# Tuning an antibody Fv against a HEPN domain-containing protein

The antibody covered a largely helical surface of a HEPN domain-containing protein, where lysines, arginines and acidic side chains surrounded several aromatic rings.

Target sequence: MKAEPLHEGKRWMTQAEYDLKDAEFTFKGKRYNLTCFLAQQSAEKALKAFLYSKGAEQVWGHSVAELCEEAIKIDEIFKKLKSEAAPLDKFYIPTRYPNGLPGGIPAEAFDKYDAERGLEMAKRVINFIKEKLGEE

Starting Fv: VH: DVQLQESGPSLVKPSQTLSLTCSVTGDSITLRAWSWIRKFPGNRLEYMGYVLFSGSTYYNPSLKSRISITRDTSKNQYYLDLNSVTTEDTATYYCANISLRYWGQGTLVTVSA VL: DIVLTQSPATLSVTPGNSVSLSCRASQSVGFELHWYQQKSHESPRLLIKARNKLESGIPSRFSGSGSGTDFTLSINSVETEDFGMYFCQQDAQQPDTFGGGTKLEIK

Structure prediction before any mutation:
């Protein structure tokens, strides 16, 4: 059964904002691989929120860059967001799985500088999508 | 291209509140987390605390609830308030981002009768 | 709090020679140990991240090593612009703490 677009968009956006809160919490706890992962998750869900709000039926994938490409088809302003946030894609697999790294473990491979950069990108996506959804 | 600049009084009397402003250019303050650090005479550095993207704060326990870090997103500024100062709070105060990559130039604050 | 002890307090060196600066932590910080340079009348400048990662724009004559509790900053062929204060900093445990510094000065 098809959910109403605006309601589905709000559901995904609410979860995206909770993921950003969790990213901040893990940053405070110095768990930087989790911060990076949750930053990517927050941005992914925010982009999905936008697409669902515009009537998408099922939005697949985990790539921030690819989700931005889908959003560009609706509004070209997302080209700028893509250039700013696409680097989050490197945080999807390597932050959780040792086999996503050439060696070592995720808990030791990501530092506070990676986490700070991830949070900045995620916050930028969240702010952008909130503006698109909330100003309507 | 992020730049930080401290401002505020250079002289504060004991028992007063030390209040400093950090003005940030080149980035919105809501996109990063921000900190205050001080350097005492004799080159001892102390991490004072930070404010996160959400406005959530952390304060060094050594400051015993005398510290407050706040921000005004409309002015792109964040602030340090340190209550009940003594001569032992005389230091150069720095604002910086949370990862300590971008620093202001520092401002010397002397606490003296 | 984690105490960082830097030694020596002062190190005199002739330009062209190499030096090593020590930072010892009171308990393990893993690899979460960073190095800063501060010249007179300047703000601290990040040199080395996470024990051994060179910050962008820092000359390759700077390097870091160590782990756990014992860390070293090495400067190959010291140049006159390298004189000043050097601080280590840990962020493995709150509160973040700094070492007491090593002053590098001309011999």
């Amino acid at each position: 059964m098809k959910a109403e677009p605006l309601h589905e968009g709000k559901r995904w956006m609410t979860q995206a904002e909770y993921d950003l809160k969790d990213a901040e919490f893990t940053f405070k706890g110095k768990r930087y691989n989790l911060t990076c992962f949750l930053a990517q998750q927050s941005a992914e869900k925010a982009l999905k929120a936008f697409l669902y709000s515009k009537g998408a039926e099922q939005v697949w994938g985990h790539s921030v860059a690819e989700l931005c490409e889908e959003a560009i088809k609706i509004d070209e302003i997302f080209k700028k967001l893509k250039s700013e946030a696409a680097p989050l894609d490197k945080f999807y697999i390597p932050t959780r799985y040792p086999n996503g790294l050439p060696g070592g473990i995720p808990a030791e491979a990501f530092d506070k500088y990676d986490a700070e950069r991830g949070l900045e990108m995620a916050k930028r996506v969240i702010n952008f999508i909130k503006e698109k959804l909330g100003e309507e | 291209d992020v730049q930080l600049q401290e401002s505020g009084p250079s002289l504060v009397k004991p028992s007063q509140t030390l209040s400093l402003t950090c003005s940030v250019t080149g980035d919105s303050i809501t996109l990063r987390a921000w900190s205050w650090i001080r350097k005492f005479p004799g080159n001892r550095l102390e991490y004072m605390g930070y404010v996160l993207f959400s406005g959530s704060t952390y304060y060094n326990p050594s400051l015993k609830s005398r510290i407050s870090i706040t921000r005004d997103t409309s002015k792109n500024q964040y602030y340090l308030d340190l209550n009940s100062v003594t001569t032992e709070d005389t230091a150069t105060y720095y604002c910086a981002n949370i990862s300590l990559r971008y620093w202001g130039q520092g401002t010397l604050v002397t606490v003296s009768a | 709090d984690i105490v960082l002890t830097q030694s020596p307090a002062t190190l005199s060196v002739t330009p062209g020679n190499s030096v090593s600066l020590s930072c010892r932590a009171s308990q393990s910080v893993g690899f979460e140990l960073h190095w800063y340079q501060q010249k007179s009348h300047e703000s601290p400048r990040l040199l080395i991240k996470a024990r051994n990662k060179l910050e962008s724009g820092i000359p390759s004559r700077f390097s870091g090593s160590g782990s756990g509790t014992d860390f070293t900053l090495s400067i190959n062929s010291v140049e006159t612009e390298d004189f000043g204060m050097y601080f280590c900093q840990q962020d493995a445990q709150q509160p973040d703490t700094f070492g007491g510094g090593t002053k590098l000065e001309i011999k």

Numbering runs sequentially along each chain. Every structure and ranking here came from computation, and none from a binding experiment.

At the start, heavy-chain CDR-H2 lay against target E24 and K28, CDR-H1 reached the helix running from E116 to R124, and CDR-H3 touched F27, K112, Y113 and E116. The light chain met K30 and the stretch from E108 to Y113. Each variant was built on, and compared with, the best design so far, called the incumbent.

## Heavy-chain T57N + R101P

This variant ranked far worse than the starting design. Heavy-chain T57 in CDR-H2 had hydrogen-bonded to target K28 through its backbone, while R101 in CDR-H3 had only grazed Y113. The variant could not be placed reliably on the target, so its contacts were unknown. Proline restricts the backbone and may have distorted CDR-H3, but the pair did not isolate that effect.

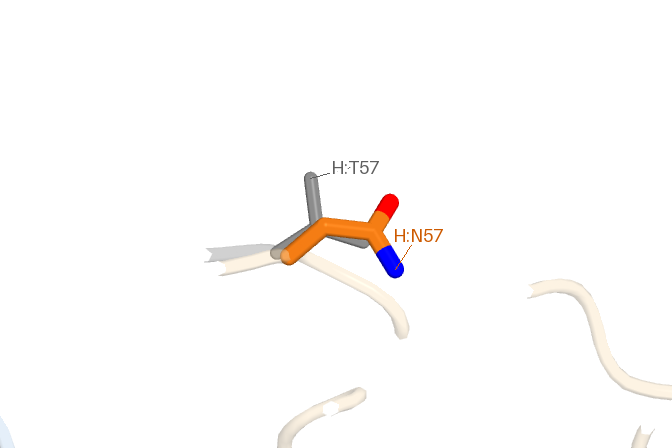
Heavy-chain T57N, with the old side chain in gray and the new in orange; target residues, blue in other close-ups, are too distant to appear. Here and below, any dashes link polar atoms that lie close in one sampled model; only those that persist from model to model count as bonds in the text.

## Heavy-chain S99T + light-chain Q94N

These substitutions ranked better and became the incumbent. In CDR-H3, threonine kept the serine's hydrogen bond to target E116 and its packing on K112 and Y113, and now packed against E116 too. Threonine adds a methyl group without giving up the hydroxyl.

In CDR-L3, the shorter asparagine preserved the hydrogen bond to the backbone of target K28, while also packing against and hydrogen-bonding to K30. Both substitutions added contacts, and either could have driven the gain.

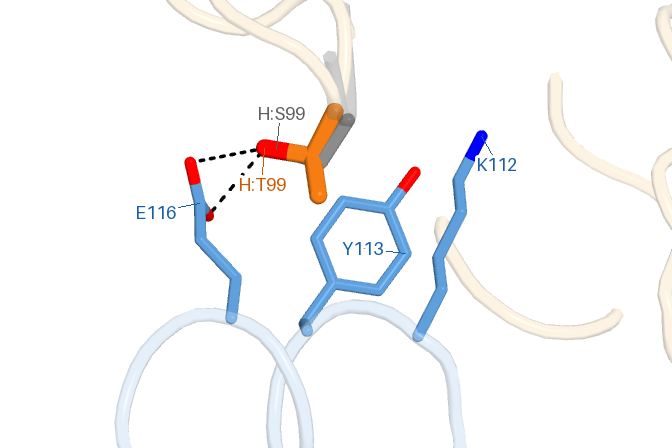
Heavy-chain S99T beside target K112, Y113 and E116.

## Heavy-chain L52D + T99N

The incumbent stayed, as this pair ranked far worse. Heavy-chain L52 in CDR-H2 had packed against target E24, F27 and K28. Aspartate formed a salt bridge with K28 but lost the other packing, and neighboring heavy-chain F53 lost its backbone hydrogen bond to E24. Heavy-chain N99 still hydrogen-bonded to E116 and reached the K112 backbone, though it no longer packed on E116. The new polar contacts apparently could not repay the lost fit.

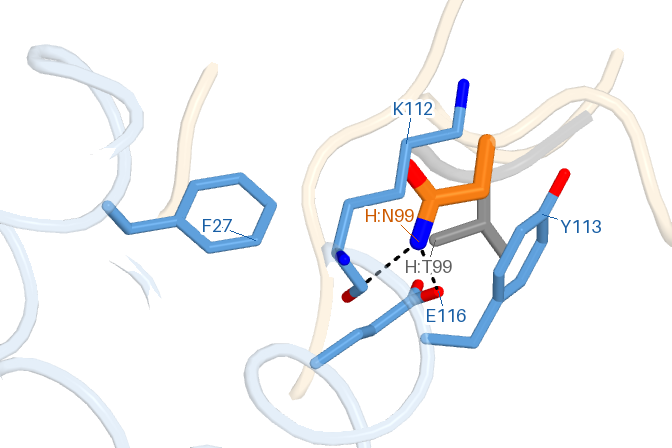
Heavy-chain T99N with target F27, K112, Y113 and E116.

## Heavy-chain S54K + light-chain A50Y

The result ranked far worse, with no dependable model of the complex. Heavy-chain S54 had hydrogen-bonded to target E24 through both backbone and side chain, and light-chain A50 in CDR-L2 had just brushed D111. Lysine might seem a natural partner for glutamate, but its long chain cannot easily copy a serine's close geometry. The bulky tyrosine could also have crowded the interface.

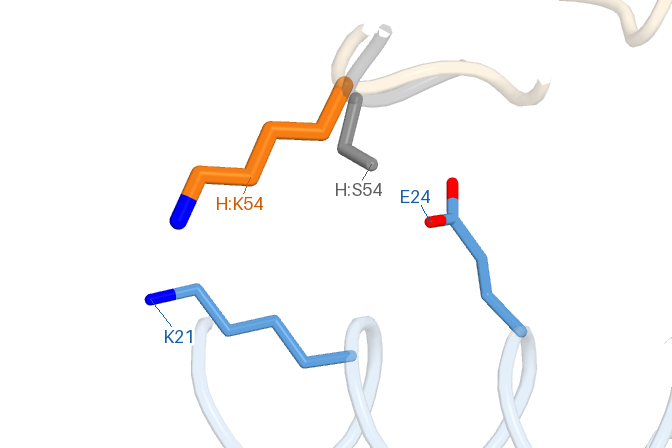
Heavy-chain S54K, laid onto the earlier design's pose, near target K21 and E24.

## Heavy-chain L52I + light-chain D96Y

This combination ranked far worse than the incumbent and yielded no trustworthy pose. Isoleucine kept heavy-chain position 52 hydrophobic but moved its branch nearer the backbone. Tyrosine removed the CDR-L3 charge that had formed a salt bridge with target K30, a plausible but unproven cause of the drop.

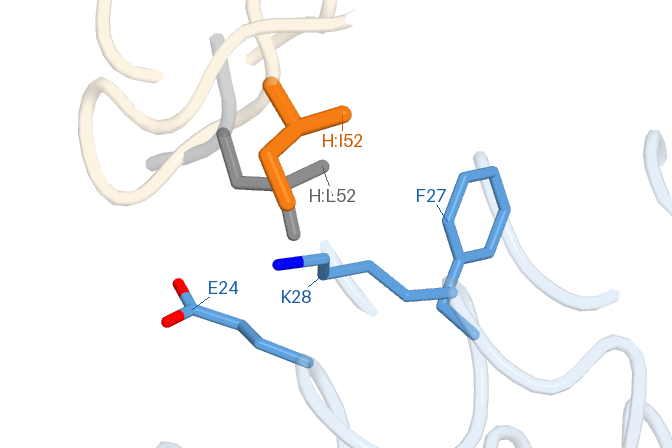
Heavy-chain L52I near target E24, F27 and K28.

## Heavy-chain T30Q + light-chain A92E

Together these ranked worse. Both sat at the rim: heavy-chain T30 in CDR-H1 skimmed target K123 and N127, and light-chain A92 in CDR-L3 skimmed K30. Glutamine only brushed K123, and glutamate formed no salt bridge with K30. Meanwhile, light-chain H34 lost its packing on K112 and light-chain D91 its hydrogen bond to target Y32, suggesting that the longer side chains unsettled their neighbors.

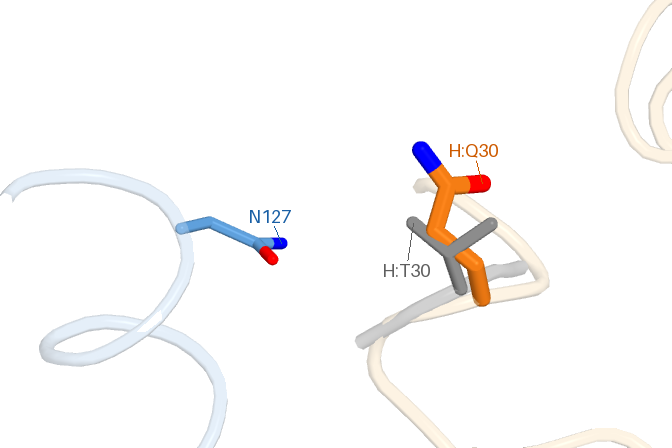
Heavy-chain T30Q near target N127.

## Heavy-chain L31M + light-chain E32H

A new incumbent emerged, as this variant ranked better. In CDR-H1, methionine packed on target K123 and R124 just as leucine had, so its contacts explained little. In CDR-L1, glutamate had made only glancing contact with target Y32, F110 and D111, whereas histidine packed against Y32.

Light-chain A50 also settled against D111, although light-chain D91 lost its backbone hydrogen bond to K30. Adding a ring beside a tyrosine and removing an acid near D111 could both have helped.

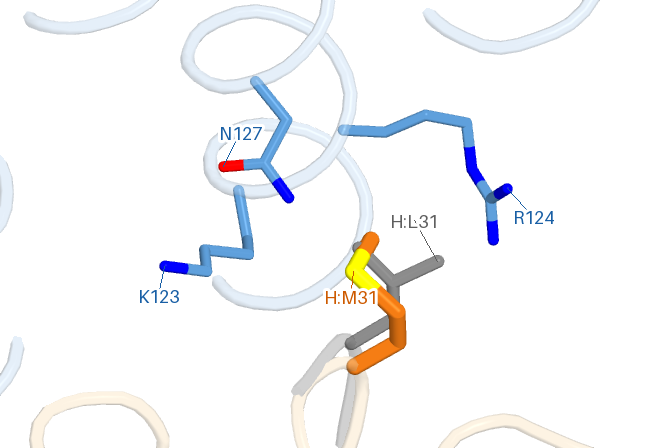
Heavy-chain L31M with target K123, R124 and N127.

## Heavy-chain A33L + R101E

This pair ranked better and was carried forward. Heavy-chain A33 in CDR-H1 had lacked any consistent target contact, while leucine reached L119, a natural hydrophobic partner. Heavy-chain R101 had been only loosely near Y113 and E116. Glutamate packed on Y113 and formed a salt bridge with R117, despite lying close to the like-charged E116.

Light-chain H34 gained a hydrogen bond to Y113, and light-chain D91 recovered its bond to K30. The new packing and charge pairing probably outweighed the repulsion, though their shares were unknown.

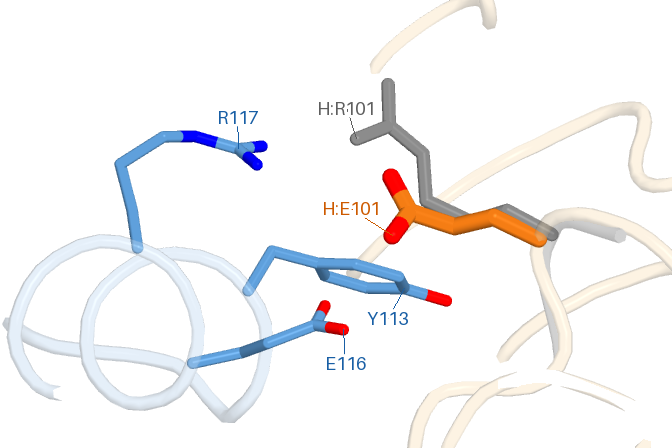
Heavy-chain R101E beside target Y113, E116 and R117.

## Heavy-chain L52I + S54G

With both substitutions in CDR-H2, the design ranked far worse. Isoleucine retained the leucine's packing on target E24 and K28. Glycine, however, lost the serine's hydrogen bonds to E24, and heavy-chain F53 lost its own backbone bond to that residue. Losing the hydroxyl and loosening the loop seemed the likelier cause, although isoleucine was never tested alone.

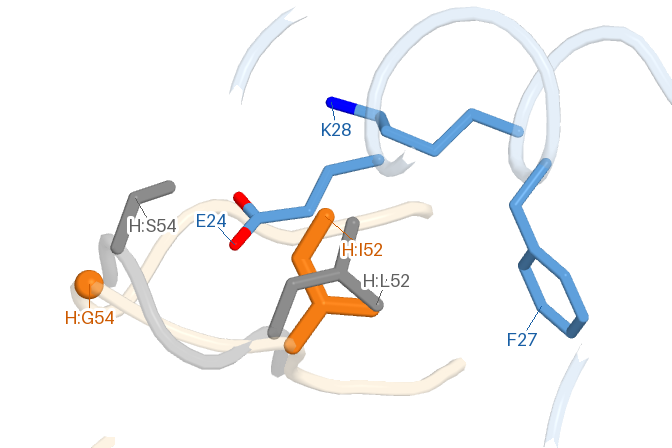
Heavy-chain L52I + S54G with target E24, F27 and K28.

## Heavy-chain S56R + light-chain D96A

The variant ranked far worse, and its position on the target was uncertain. Heavy-chain S56 in CDR-H2 had hydrogen-bonded to target K28, so arginine brought bulk and positive charge toward a lysine. Alanine removed the light-chain salt bridge to K30. Both replacements of D96 had now accompanied large drops, which suggested that the acid mattered, though each had a partner substitution.

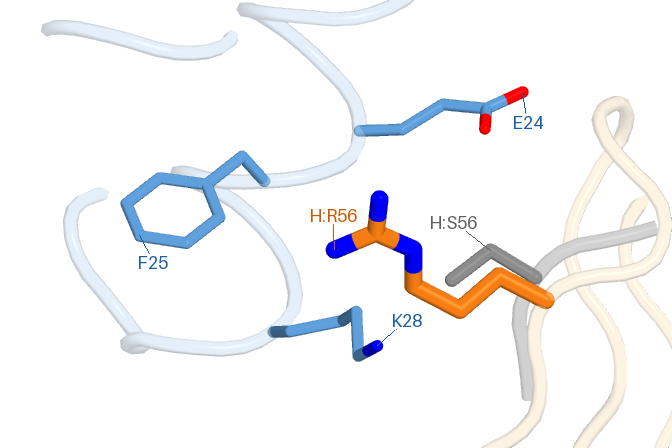
Heavy-chain S56R, laid onto the earlier design's pose, near target E24, F25 and K28.

## Heavy-chain I98P + light-chain Q89I

These ranked about the same, leaving the incumbent in place. Proline in CDR-H3 kept the packing on target F27 and E116 and added a backbone hydrogen bond to K112. Isoleucine in CDR-L3 gave up the glutamine's hydrogen bond to K112. Elsewhere, heavy-chain D27 gained a salt bridge with R124 while heavy-chain R32 lost one with E120. Gains and losses appeared to cancel.

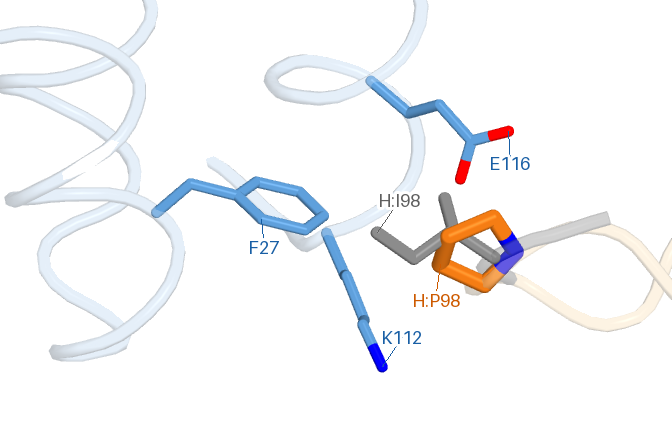
Heavy-chain I98P with target F27, K112 and E116.

## Heavy-chain M31L + F53L

Putting leucine at both positions ranked worse. Heavy-chain L31 still packed on target K123 and R124. In CDR-H2, L53 kept the backbone bond to E24 and packing on L119 and K123, but lost the phenylalanine's contact with E120. Heavy-chain D27 also came close to E120, an unfavorable meeting of acids. The broad ring may have covered this helix better, though the loss of methionine could have contributed.

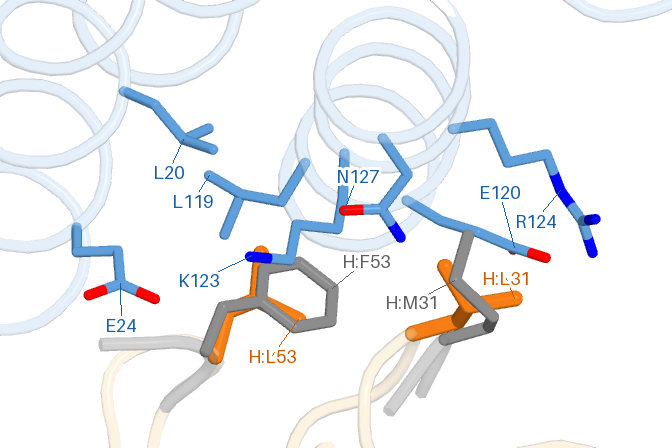
Heavy-chain F53L + M31L near target E24, L119, E120, K123 and R124.

## Heavy-chain T99E + light-chain K53Y

Against the incumbent, this variant ranked far worse. Heavy-chain E99 replaced a hydrogen bond to target E116 with a close approach of like charges, and stopped packing on K112. Heavy-chain N97 lost its bond to E116 as well. In CDR-L2, tyrosine abandoned the lysine's salt bridge with D111 and found no lasting contact. Both substitutions plausibly hurt by spoiling the match to a target acid.

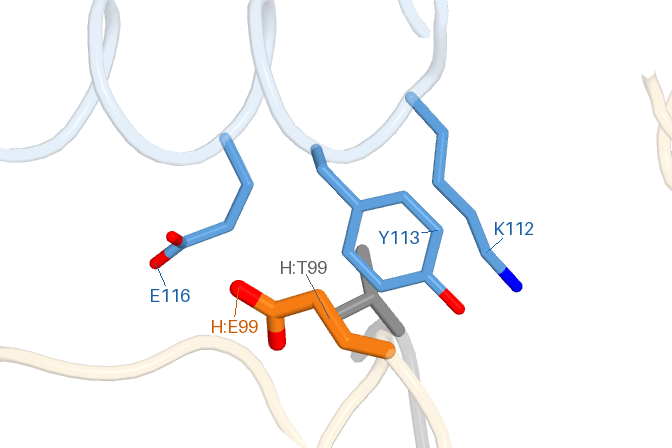
Heavy-chain T99E beside target K112, Y113 and E116.

## Heavy-chain T57N + light-chain F31T

The ranking was essentially unchanged, and the incumbent was kept. Heavy-chain N57 preserved the bond to target K28, as expected for a contact made by the backbone. That tolerance pointed toward R101P as the trouble in the first variant, although the background differed. In CDR-L1, threonine lost the phenylalanine's packing on E108, F110 and D111, perhaps offset by light-chain H32 now touching D111.

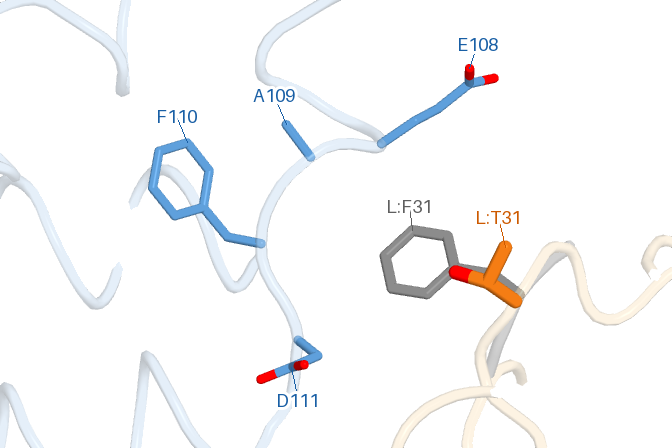
Light-chain F31T near target E108, A109, F110 and D111.

## The resulting design

The best design overall carried heavy-chain L31M + A33L + S99T + R101E and light-chain E32H + Q94N. It ranked far better than the start, with a confidently predicted interface.

Final Fv: VH: DVQLQESGPSLVKPSQTLSLTCSVTGDSITMRLWSWIRKFPGNRLEYMGYVLFSGSTYYNPSLKSRISITRDTSKNQYYLDLNSVTTEDTATYYCANITLEYWGQGTLVTVSA VL: DIVLTQSPATLSVTPGNSVSLSCRASQSVGFHLHWYQQKSHESPRLLIKARNKLESGIPSRFSGSGSGTDFTLSINSVETEDFGMYFCQQDAQNPDTFGGGTKLEIK

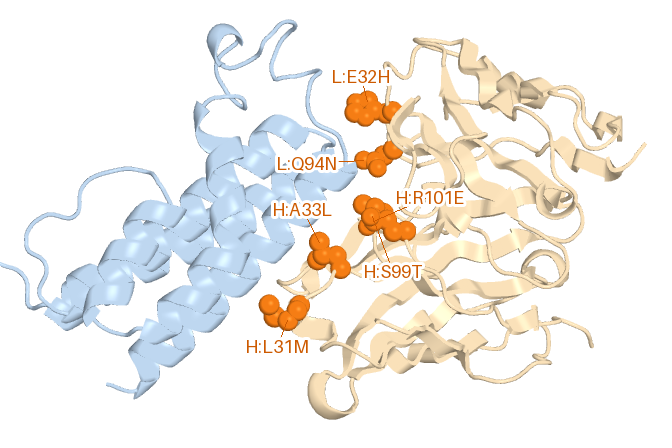
The final complex, with the target in pale blue, the Fv in pale orange and side chains that differ from the start as orange spheres.

## What this target wants

Because substitutions came in pairs, individual preferences remain inferences. In CDR-H2, the predictions favor leucine at 52, an aromatic ring at 53, and small hydroxyl side chains at 54 and 56 to hold target E24 and K28. Elsewhere on the heavy chain, they favor hydrophobic side chains at 31 and 33 against K123, R124 and L119, threonine at 99 for E116, and an acid at 101 for R117.

On the light chain, they favor N94 and D96 around target K30, histidine at 32 against Y32, and lysine at 53 opposite D111. Heavy-chain 57 and 98 and light-chain 31 and 89 appear more forgiving.

The predictions argue against long charged residues in place of those CDR-H2 serines, an acid at heavy-chain 52 or 99, proline at heavy-chain 101, and removal of the light-chain salt bridges. They favor added packing that leaves the existing polar anchors intact.